# Mutating a nanobody against a Paraburkholderia glutamyl-tRNA amidotransferase

The starting design was a 113-residue nanobody (VHH), modelled against a patch of helix, strand and loop on a glutamyl-tRNA amidotransferase from Paraburkholderia. The target sequence may represent just one domain of that protein.

Target sequence: MTDSRSRSASTMRRDQRYQPHTTDSYRSPARVQGGTGCRECGAVYENGRWTWSANAEHTSQLVCPACRRILEHAPAGELWLESGAYLVAHHDEVVSLLRHESANEEKRHALERLMNIEEEAEGIRVTTTGPHTLRRLSEALVRAHHGHLSIEYRDGEGVLRARWSRQ

Starting nanobody: QVQLQESGGGLVQAGGSLRLSCAASGNISRLYYMGWYRQAPGKEREFVAAIDSKGNAAYADSVKGRFTISRDNAKNTVYLQMNSLKPEDTAVYYCASRSSRYWGQGTQVTVSS

Computed backbone of the complex, before any changes:
């Protein structure tokens, strides 16, 4: 767990989601001036959305919603791959698929990114900055490797959760 | 900071056996998926076998039935038992952490006819 942060009143990490002082900051657009750039990743706010405009000039700078989630360890999506014989046999293919699909999604939507692929004793945890990437990864996984997928969204958590397994 | 050290390679006659070991040290708490790969001269590195922390194992078709991967979590060591060795098994064998990209330096296995 590592991060780098912009300056504001600081908070603590872990499982609880950041709520009291910026309640919809990850979902709700702040008033952001067109041409504003993200000092962490270089995405630019244009025409009501964040994009990868290579030639845009930055009239001001802040930290975009995706980078804020990364810095604060606050994913919007979590995909759990259950450990088992299939995953052992196809581990590299599965991880490569997830990285490839998330990179494609990030090109299309600057705020939709892969955060981590982390091995654990009982499986692999995959986190994303947006729920759309989580859905795309889950769909790609099932199309390429089949298996059983369940998706759950709990109101109040702000995290889309999926579980995948194949024997 | 994980170090993987292979041992157990050597020269063996066709039909013989060898047991490779891969000892892990350093910050090893996250070595859940381990594997053996091999590379013959002039060839690409290829998958041989893998094992997860629960003991589920997978093998390349070319070694099924002859090779067995195992691990001893108390010793932080992964083993590759190689039986019925063939000249085409001649290669440098590498131990690796599959998702963390840690690799050992390799151990030579040479199978003579």
């Amino acid at each position: 767990m590592t991060d780098s942060r912009s300056r504001s009143a600081s908070t603590m990490r872990r499982d609880q989601r950041y709520q009291p002082h910026t309640t919809d900051s990850y979902r709700s657009p702040a008033r952001v001036q067109g041409g504003t750039g993200c000092r962490e990743c270089g995405a630019v706010y244009e025409n009501g959305r964040w994009t990868w405009s290579a030639n845009a000039e930055h009239t001001s700078q802040l930290v975009c919603p995706a980078c804020r989630r990364i810095l604060e360890h606050a994913p919007a999506g979590e995909l759990w791959l259950e450990s088992g014989a299939y995953l052992v046999a196809h581990h590299d293919e599965v991880v490569s698929l997830l990285r490839h699909e998330s990179a494609n999604e990030e090109k299309r939507h600057a705020l939709e990114r892969l955060m981590n692929i982390e091995e654990e004793a009982e499986g692999i945890r995959v986190t994303t900055t947006g729920p759309h990437t989580l859905r795309r990864l889950s769909e790609a996984l099932v199309r390429a490797h089949h298996g059983h997928l369940s998706i759950e969204y709990r109101d109040g958590e702000g995290v889309l959760r999926a579980r995948w397994s194949r024997q | 900071q994980v170090q993987l050290q292979e041992s157990g390679g050597g020269l063996v006659q066709a039909g013989g056996s060898l047991r490779l070991s891969c000892a892990a040290s350093g910050n090893i708490s996250r070595l859940y998926y381990m594997g053996w790969y091999r590379q013959a001269p002039g060839k690409e590195r290829e998958f041989v076998a893998a094992i997860d922390s629960k003991g589920n194992a997978a093998y390349a078709d070319s070694v099924k039935g002859r090779f067995t991967i195992s691990r001893d979590n108390a010793k932080n060591t992964v083993y590759l038992q190689m039986n019925s060795l063939k000249p085409e098994d001649t290669a440098v064998y590498y131990c690796a952490s599959r998702s963390s990209r840690y690799w050992g330096q390799g151990t030579q296995v040479t199978v003579s006819s």

All structures and binding changes described here were computed, and none was measured at the bench. Residues are numbered sequentially along each chain, not by an antibody scheme.

In the nanobody's CDR1, R30 formed a salt bridge with target E118, and Y32 lay along target E119, E120 and A121. Its neighbour Y33 hydrogen-bonded to target S83 and rested against H91, E119 and I124. In CDR2, D52, S53, K54 and N56 met the target loops around S83 and A121, while A58 sat on the target helix at V88 and A89. Framework Y37 and CDR3 R98 both engaged target D92, and CDR3 S99 hydrogen-bonded to target E119.

Each mutant was made from, and compared with, the best design up to that point, called the parent.

## 1. Y32L, Y33K, A57Y and R98K

Combining Y32L, Y33K, A57Y and R98K was predicted to weaken binding. In the parent, the nanobody's Y32 and Y33 covered the region around target E119, its R98 paired with target D92, and its A57 only grazed target V88. The mutant could not be placed reliably, so its contacts were unknown. Losing aromatic surface in CDR1 was a plausible cost, but no single mutation could be blamed.

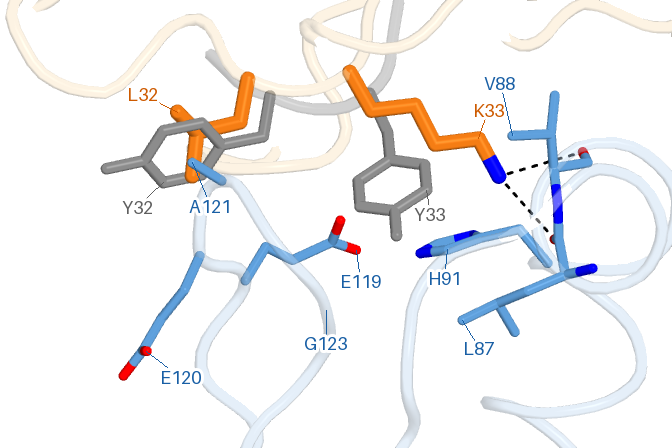
Nanobody Y33K and Y32L, with old side chains in gray, new ones in orange, and target residues including H91, E119, E120 and A121 in blue. Here and below, any dashes link polar atoms that lie close in one sampled model; a bond that most other predictions lack is treated as absent in the text.

## 2. Y33I, A50W, K54R and N56L

The mutant carrying Y33I, A50W, K54R and N56L ranked lower than the parent. It lacked the hydroxyl that had bonded to target S83, and it put a bulky tryptophan where an alanine had just reached target V88. The side chains facing target E122 and G84 changed too. Crowding or lost polar contacts may have contributed, but there was no dependable model of the complex to distinguish them.

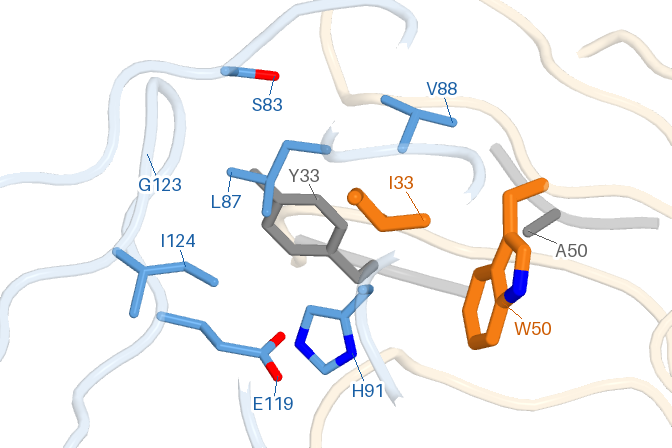
Nanobody Y33I and A50W, with target residues including S83, V88, H91 and I124.

## 3. S53L

S53L left predicted binding about unchanged. The CDR2 serine had hydrogen-bonded to the backbone of target A121, and leucine leaned against that same residue instead. Nonpolar contact apparently made up for the lost bond. The starting design remained the parent.

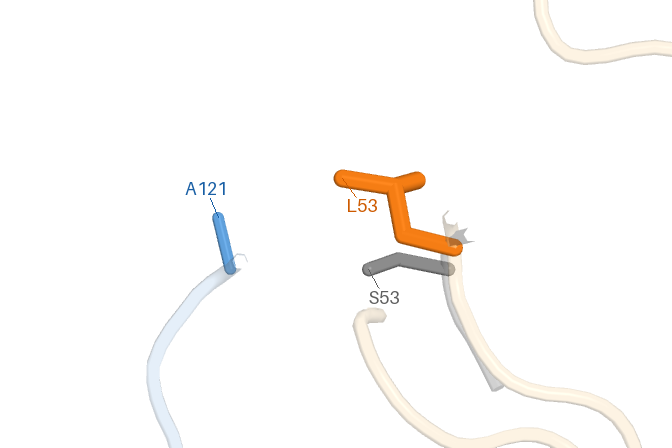
Nanobody S53L beside target A121.

## 4. S53H and R98D

For S53H with R98D, the predicted effect was negative. Nanobody R98 had formed a salt bridge with target D92, a hydrogen bond to the V88 backbone and a contact with H91. Aspartate is much shorter and would bring negative charge toward D92, so repulsion was a reasonable suspicion. However, the mutant's placement was uncertain, and the histidine could also have disturbed the contact with target A121.

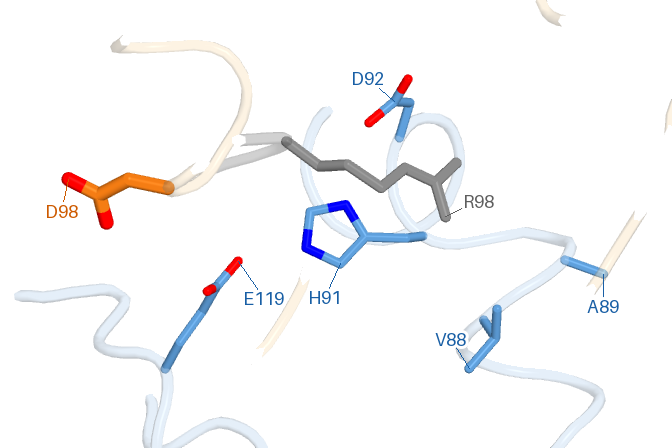
Nanobody R98D laid onto the parent's pose, with target residues including V88, H91 and D92.

## 5. N56R

On its own, N56R was predicted to weaken binding. The CDR2 asparagine had nestled against target G84, where the absence of a side chain lets a partner approach the backbone closely. A long, charged arginine may have fitted poorly there, although no trustworthy pose emerged to confirm it.

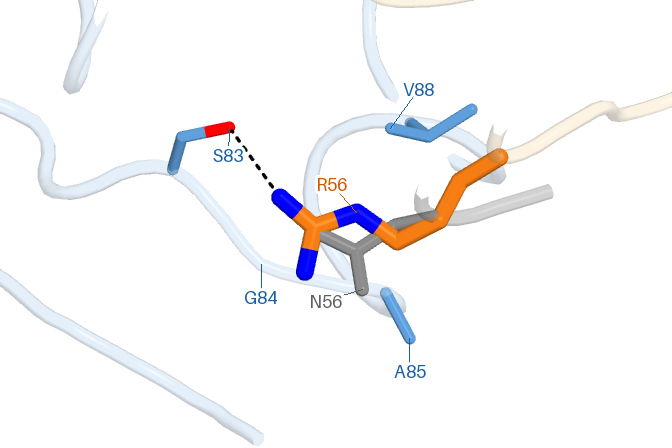
Nanobody N56R near target S83, G84, A85 and V88.

## 6. S99L

S99L was predicted to strengthen binding. The CDR3 serine had hydrogen-bonded to target E119 through both its backbone and its side chain. Leucine kept the backbone bond, gave up the other, and extended its reach to target V95, I117 and E118. The likely benefit was covering the hydrophobic V95 and I117, which serine was too small and polar to exploit. This mutant became the parent.

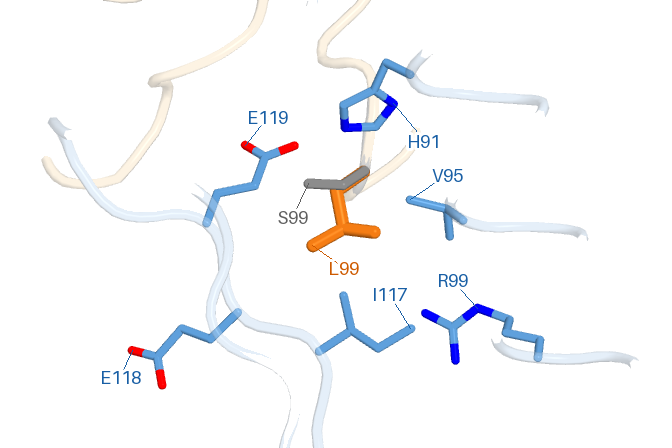
Nanobody S99L among target residues including V95, I117, E118 and E119.

## 7. L99V

L99V ranked far lower than the new parent. Leucine had spanned target V95, I117, E118 and E119, whereas the valine mutant had no well-defined binding mode. Valine is also hydrophobic, but it is shorter and branches next to the backbone. This suggested that the position needed leucine's reach or shape as well as its nonpolar character.

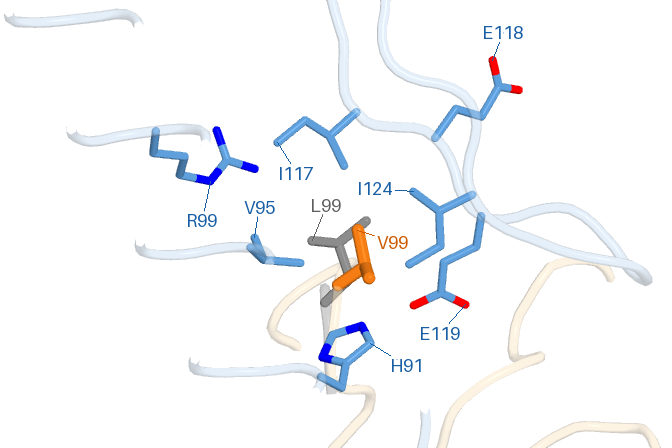
Nanobody L99V, with target residues including H91, V95, I117 and E119.

## 8. R30N and A58Y

Together, R30N and A58Y had a strongly negative predicted effect. The first mutation removed the positive charge that had paired with target E118. The second introduced a large ring where a methyl group had met target V88 and A89. Either a lost salt bridge or crowding against the helix could have been responsible, and the modelled complex was too uncertain to say which.

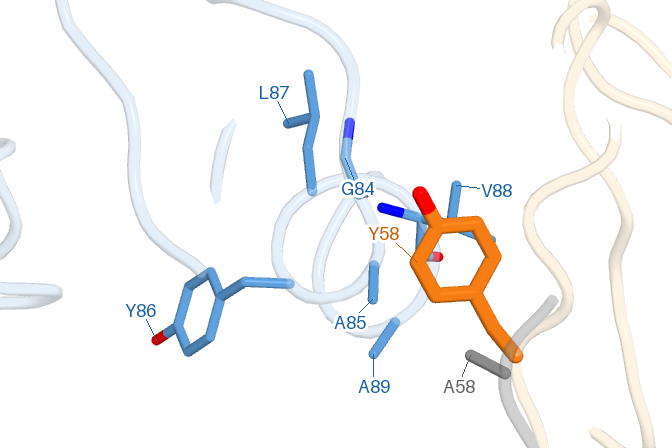
Nanobody A58Y laid onto the parent's pose, with target residues including A85, V88 and A89.

## 9. R98S and R101D

The R98S and R101D mutant ranked lower. Serine made a hydrogen bond to target H91 but lost arginine's links to target D92 and the V88 backbone. Nanobody L99 also slipped away from target E118. Nanobody position 101 had no consistent target contact before or after. Both mutations made CDR3 less positive, which may have been unhelpful beside an acidic surface.

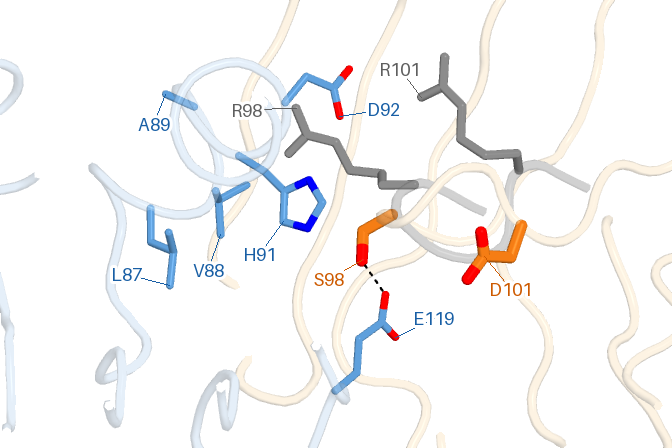
Nanobody R98S and R101D, with target residues including V88, H91, D92 and E119.

## 10. Y33I and A58S

Pairing Y33I with A58S was predicted to weaken binding greatly. Isoleucine could supply neither the hydroxyl that had reached target S83 nor the flat ring that had met H91, E119 and I124. Serine added polarity at a position facing the nonpolar target V88 and A89. The new contacts could not be resolved. Both mutants containing Y33I had fared poorly, though neither tested it alone.

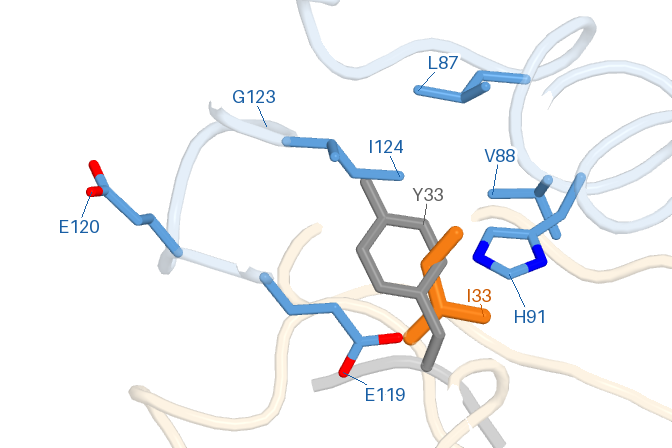
Nanobody Y33I, with target residues including V88, H91, E119 and I124.

## 11. A50V

A50V ranked far below the parent. The CDR2 alanine had only brushed target V88, and the valine mutant gave no credible docked arrangement, so the contacts did not explain a drop this large. One possibility was that a branched side chain displaced neighbouring nanobody residues.

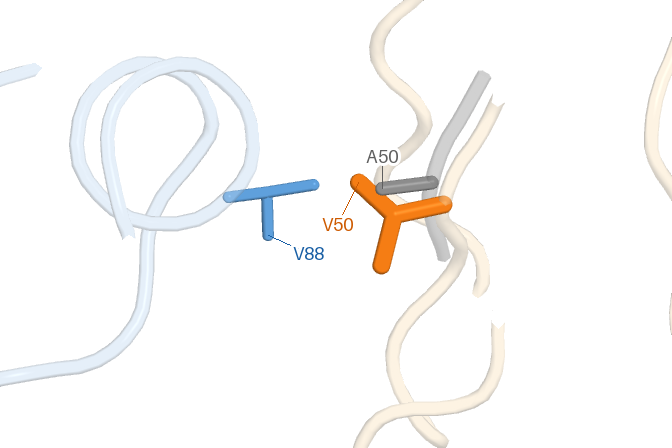
Nanobody A50V beside target V88.

## 12. Y33F and S53L

The predicted effect of Y33F with S53L was positive. Phenylalanine lost the hydrogen bond to target S83 but still touched that residue, kept H91, E119 and I124, and added L87 and V88. Nanobody L53 again traded a hydrogen bond for nonpolar contact with target A121.

Because S53L alone had been neutral in the starting design, Y33F was the likelier contributor, although it was not tested by itself. A ring without the hydroxyl may have settled better among the target's hydrophobic side chains. Both mutations joined S99L in the parent.

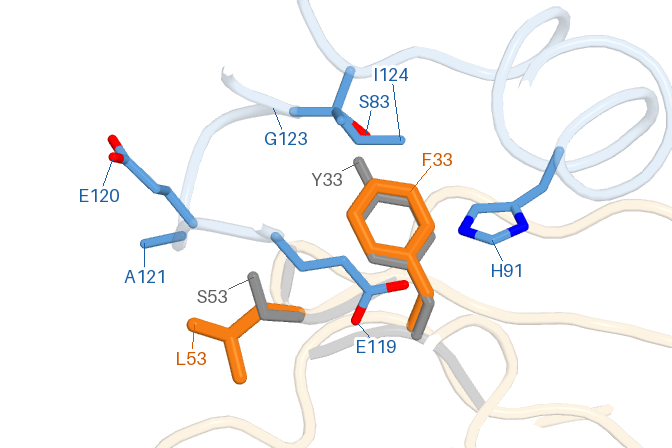
Nanobody Y33F and S53L, with target residues including S83, H91, A121 and I124.

## 13. R98M and L99N

R98M and L99N together were predicted to weaken binding sharply. Methionine stayed against target H91 but lost the polar links to D92 and V88. Asparagine made only glancing contact with target E119, giving up the backbone hydrogen bond and the contacts with V95, I117 and E118. The drop probably reflected this broad loss of CDR3 contact, with each mutation's share unknown.

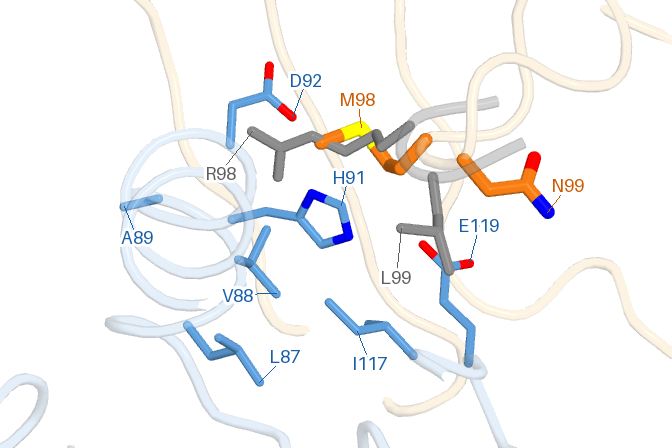
Nanobody L99N and R98M, with target residues including H91, D92, I117 and E119.

## 14. R98N and L99N

With R98N and L99N, the nanobody ranked far lower. Short, neutral amides replaced both the arginine that had paired with target D92 and the leucine that had covered target V95 and I117. No reliable pose was found, but the result was consistent with this part of CDR3 needing larger side chains to lie against the target.

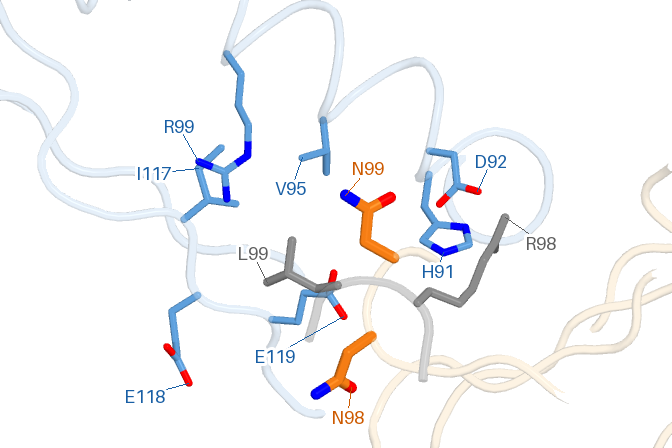
Nanobody L99N and R98N, with target residues including H91, D92, V95 and I117.

## 15. Y32P, A58G, R98Y and S100P

The combination of Y32P, A58G, R98Y and S100P ranked higher. Nanobody Y98 gave up arginine's salt bridge and hydrogen bond but lay against target H91 and D92. Nanobody P32 kept target E119 and E120 while losing A121, and G58 only skimmed the target helix. Nanobody position 100 still made no lasting contact.

Contacts also shifted elsewhere. Nanobody F47 now met target A89, and nanobody A50 closed up against target V88. Nanobody F33 gained target G123 and lost L87, while nanobody L99 lost target E118.

Glycine may have allowed a closer approach, the prolines may have stiffened their loops, and tyrosine's ring may have compensated for the lost polar contacts. None of these effects was isolated. All four mutations were carried into the parent.

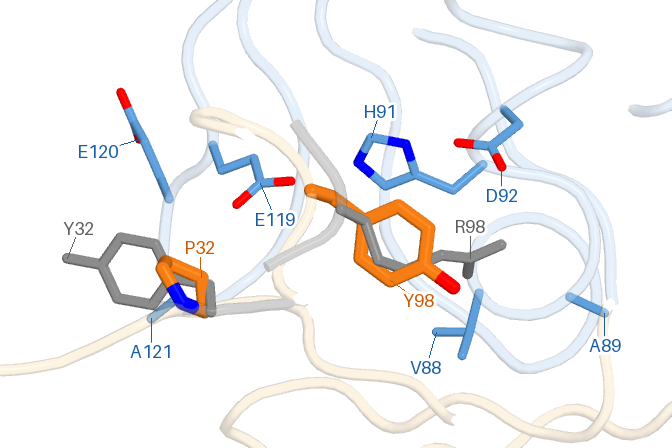
Nanobody R98Y and Y32P, with target residues including H91, D92, E119 and E120.

## 16. F33Y and L99S

Restoring two starting residues through F33Y and L99S had a strongly negative predicted effect. Tyrosine regained its hydrogen bond to target S83 but lost contact with G123. Serine kept the backbone bond to target E119 but lacked the contacts that leucine made with H91 and I117 in this parent. Taken as a pair, the reversions suggested that nonpolar fit was worth more here than added hydroxyl groups.

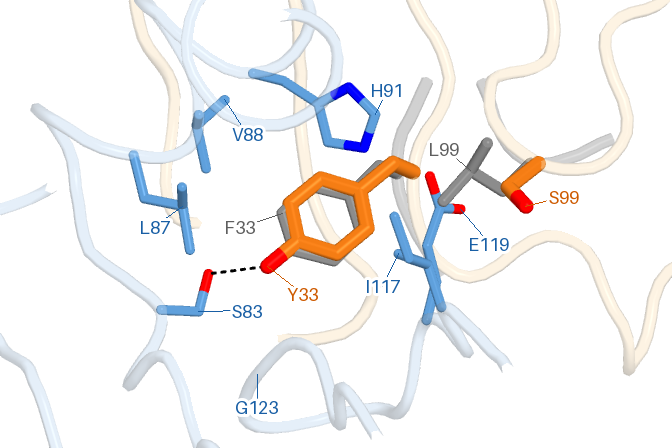
Nanobody F33Y and L99S, with target residues including S83, H91, I117, E119 and G123.

## The best design and what the predictions favor

Mutant 15 was the best overall and ranked far higher than the start. It carried Y32P, Y33F, S53L, A58G, R98Y, S99L and S100P. Its interface was modelled with confidence and included a salt bridge from nanobody R101 to target D92, the former partner of nanobody R98.

Final nanobody: QVQLQESGGGLVQAGGSLRLSCAASGNISRLPFMGWYRQAPGKEREFVAAIDLKGNAGYADSVKGRFTISRDNAKNTVYLQMNSLKPEDTAVYYCASYLPRYWGQGTQVTVSS

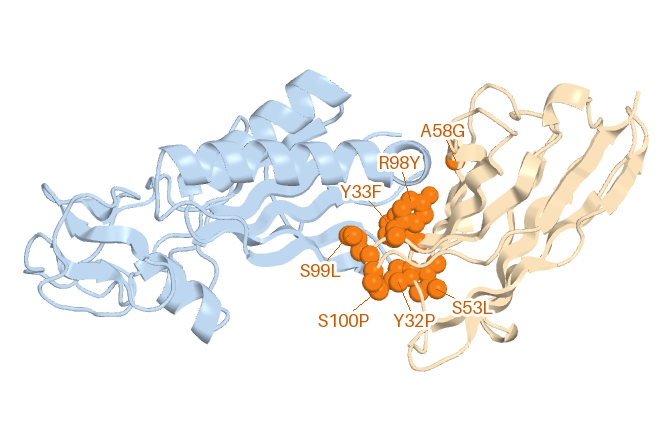
The whole final complex, with the target in pale blue, the nanobody in pale orange and the side chains that differ from the start as orange spheres.

The predictions favor well-fitted hydrophobic side chains surrounded by polar contacts. The clearest case is leucine at nanobody position 99, which reaches target I117 while its backbone bonds to E119. Nanobody position 33 appears to need an aromatic ring, preferably phenylalanine, between target V88, H91 and I124. At nanobody position 98, the favored designs have a large side chain that reaches both target H91 and D92, either arginine or, with its accompanying mutations, tyrosine.

Around that core, the best model retains polar links from nanobody Y37, D52 and K54 to target D92, S83 and E122, respectively. On the nanobody, position 53 accepts serine or leucine, while positions 50 and 58 seem best kept very small.

The single mutations argue against valine at nanobody positions 50 and 99 and arginine at 56. Less directly, the combined mutants argue against removing the ring at 33, enlarging 58, adding acidic residues to CDR3, or placing short polar side chains at 98 and 99.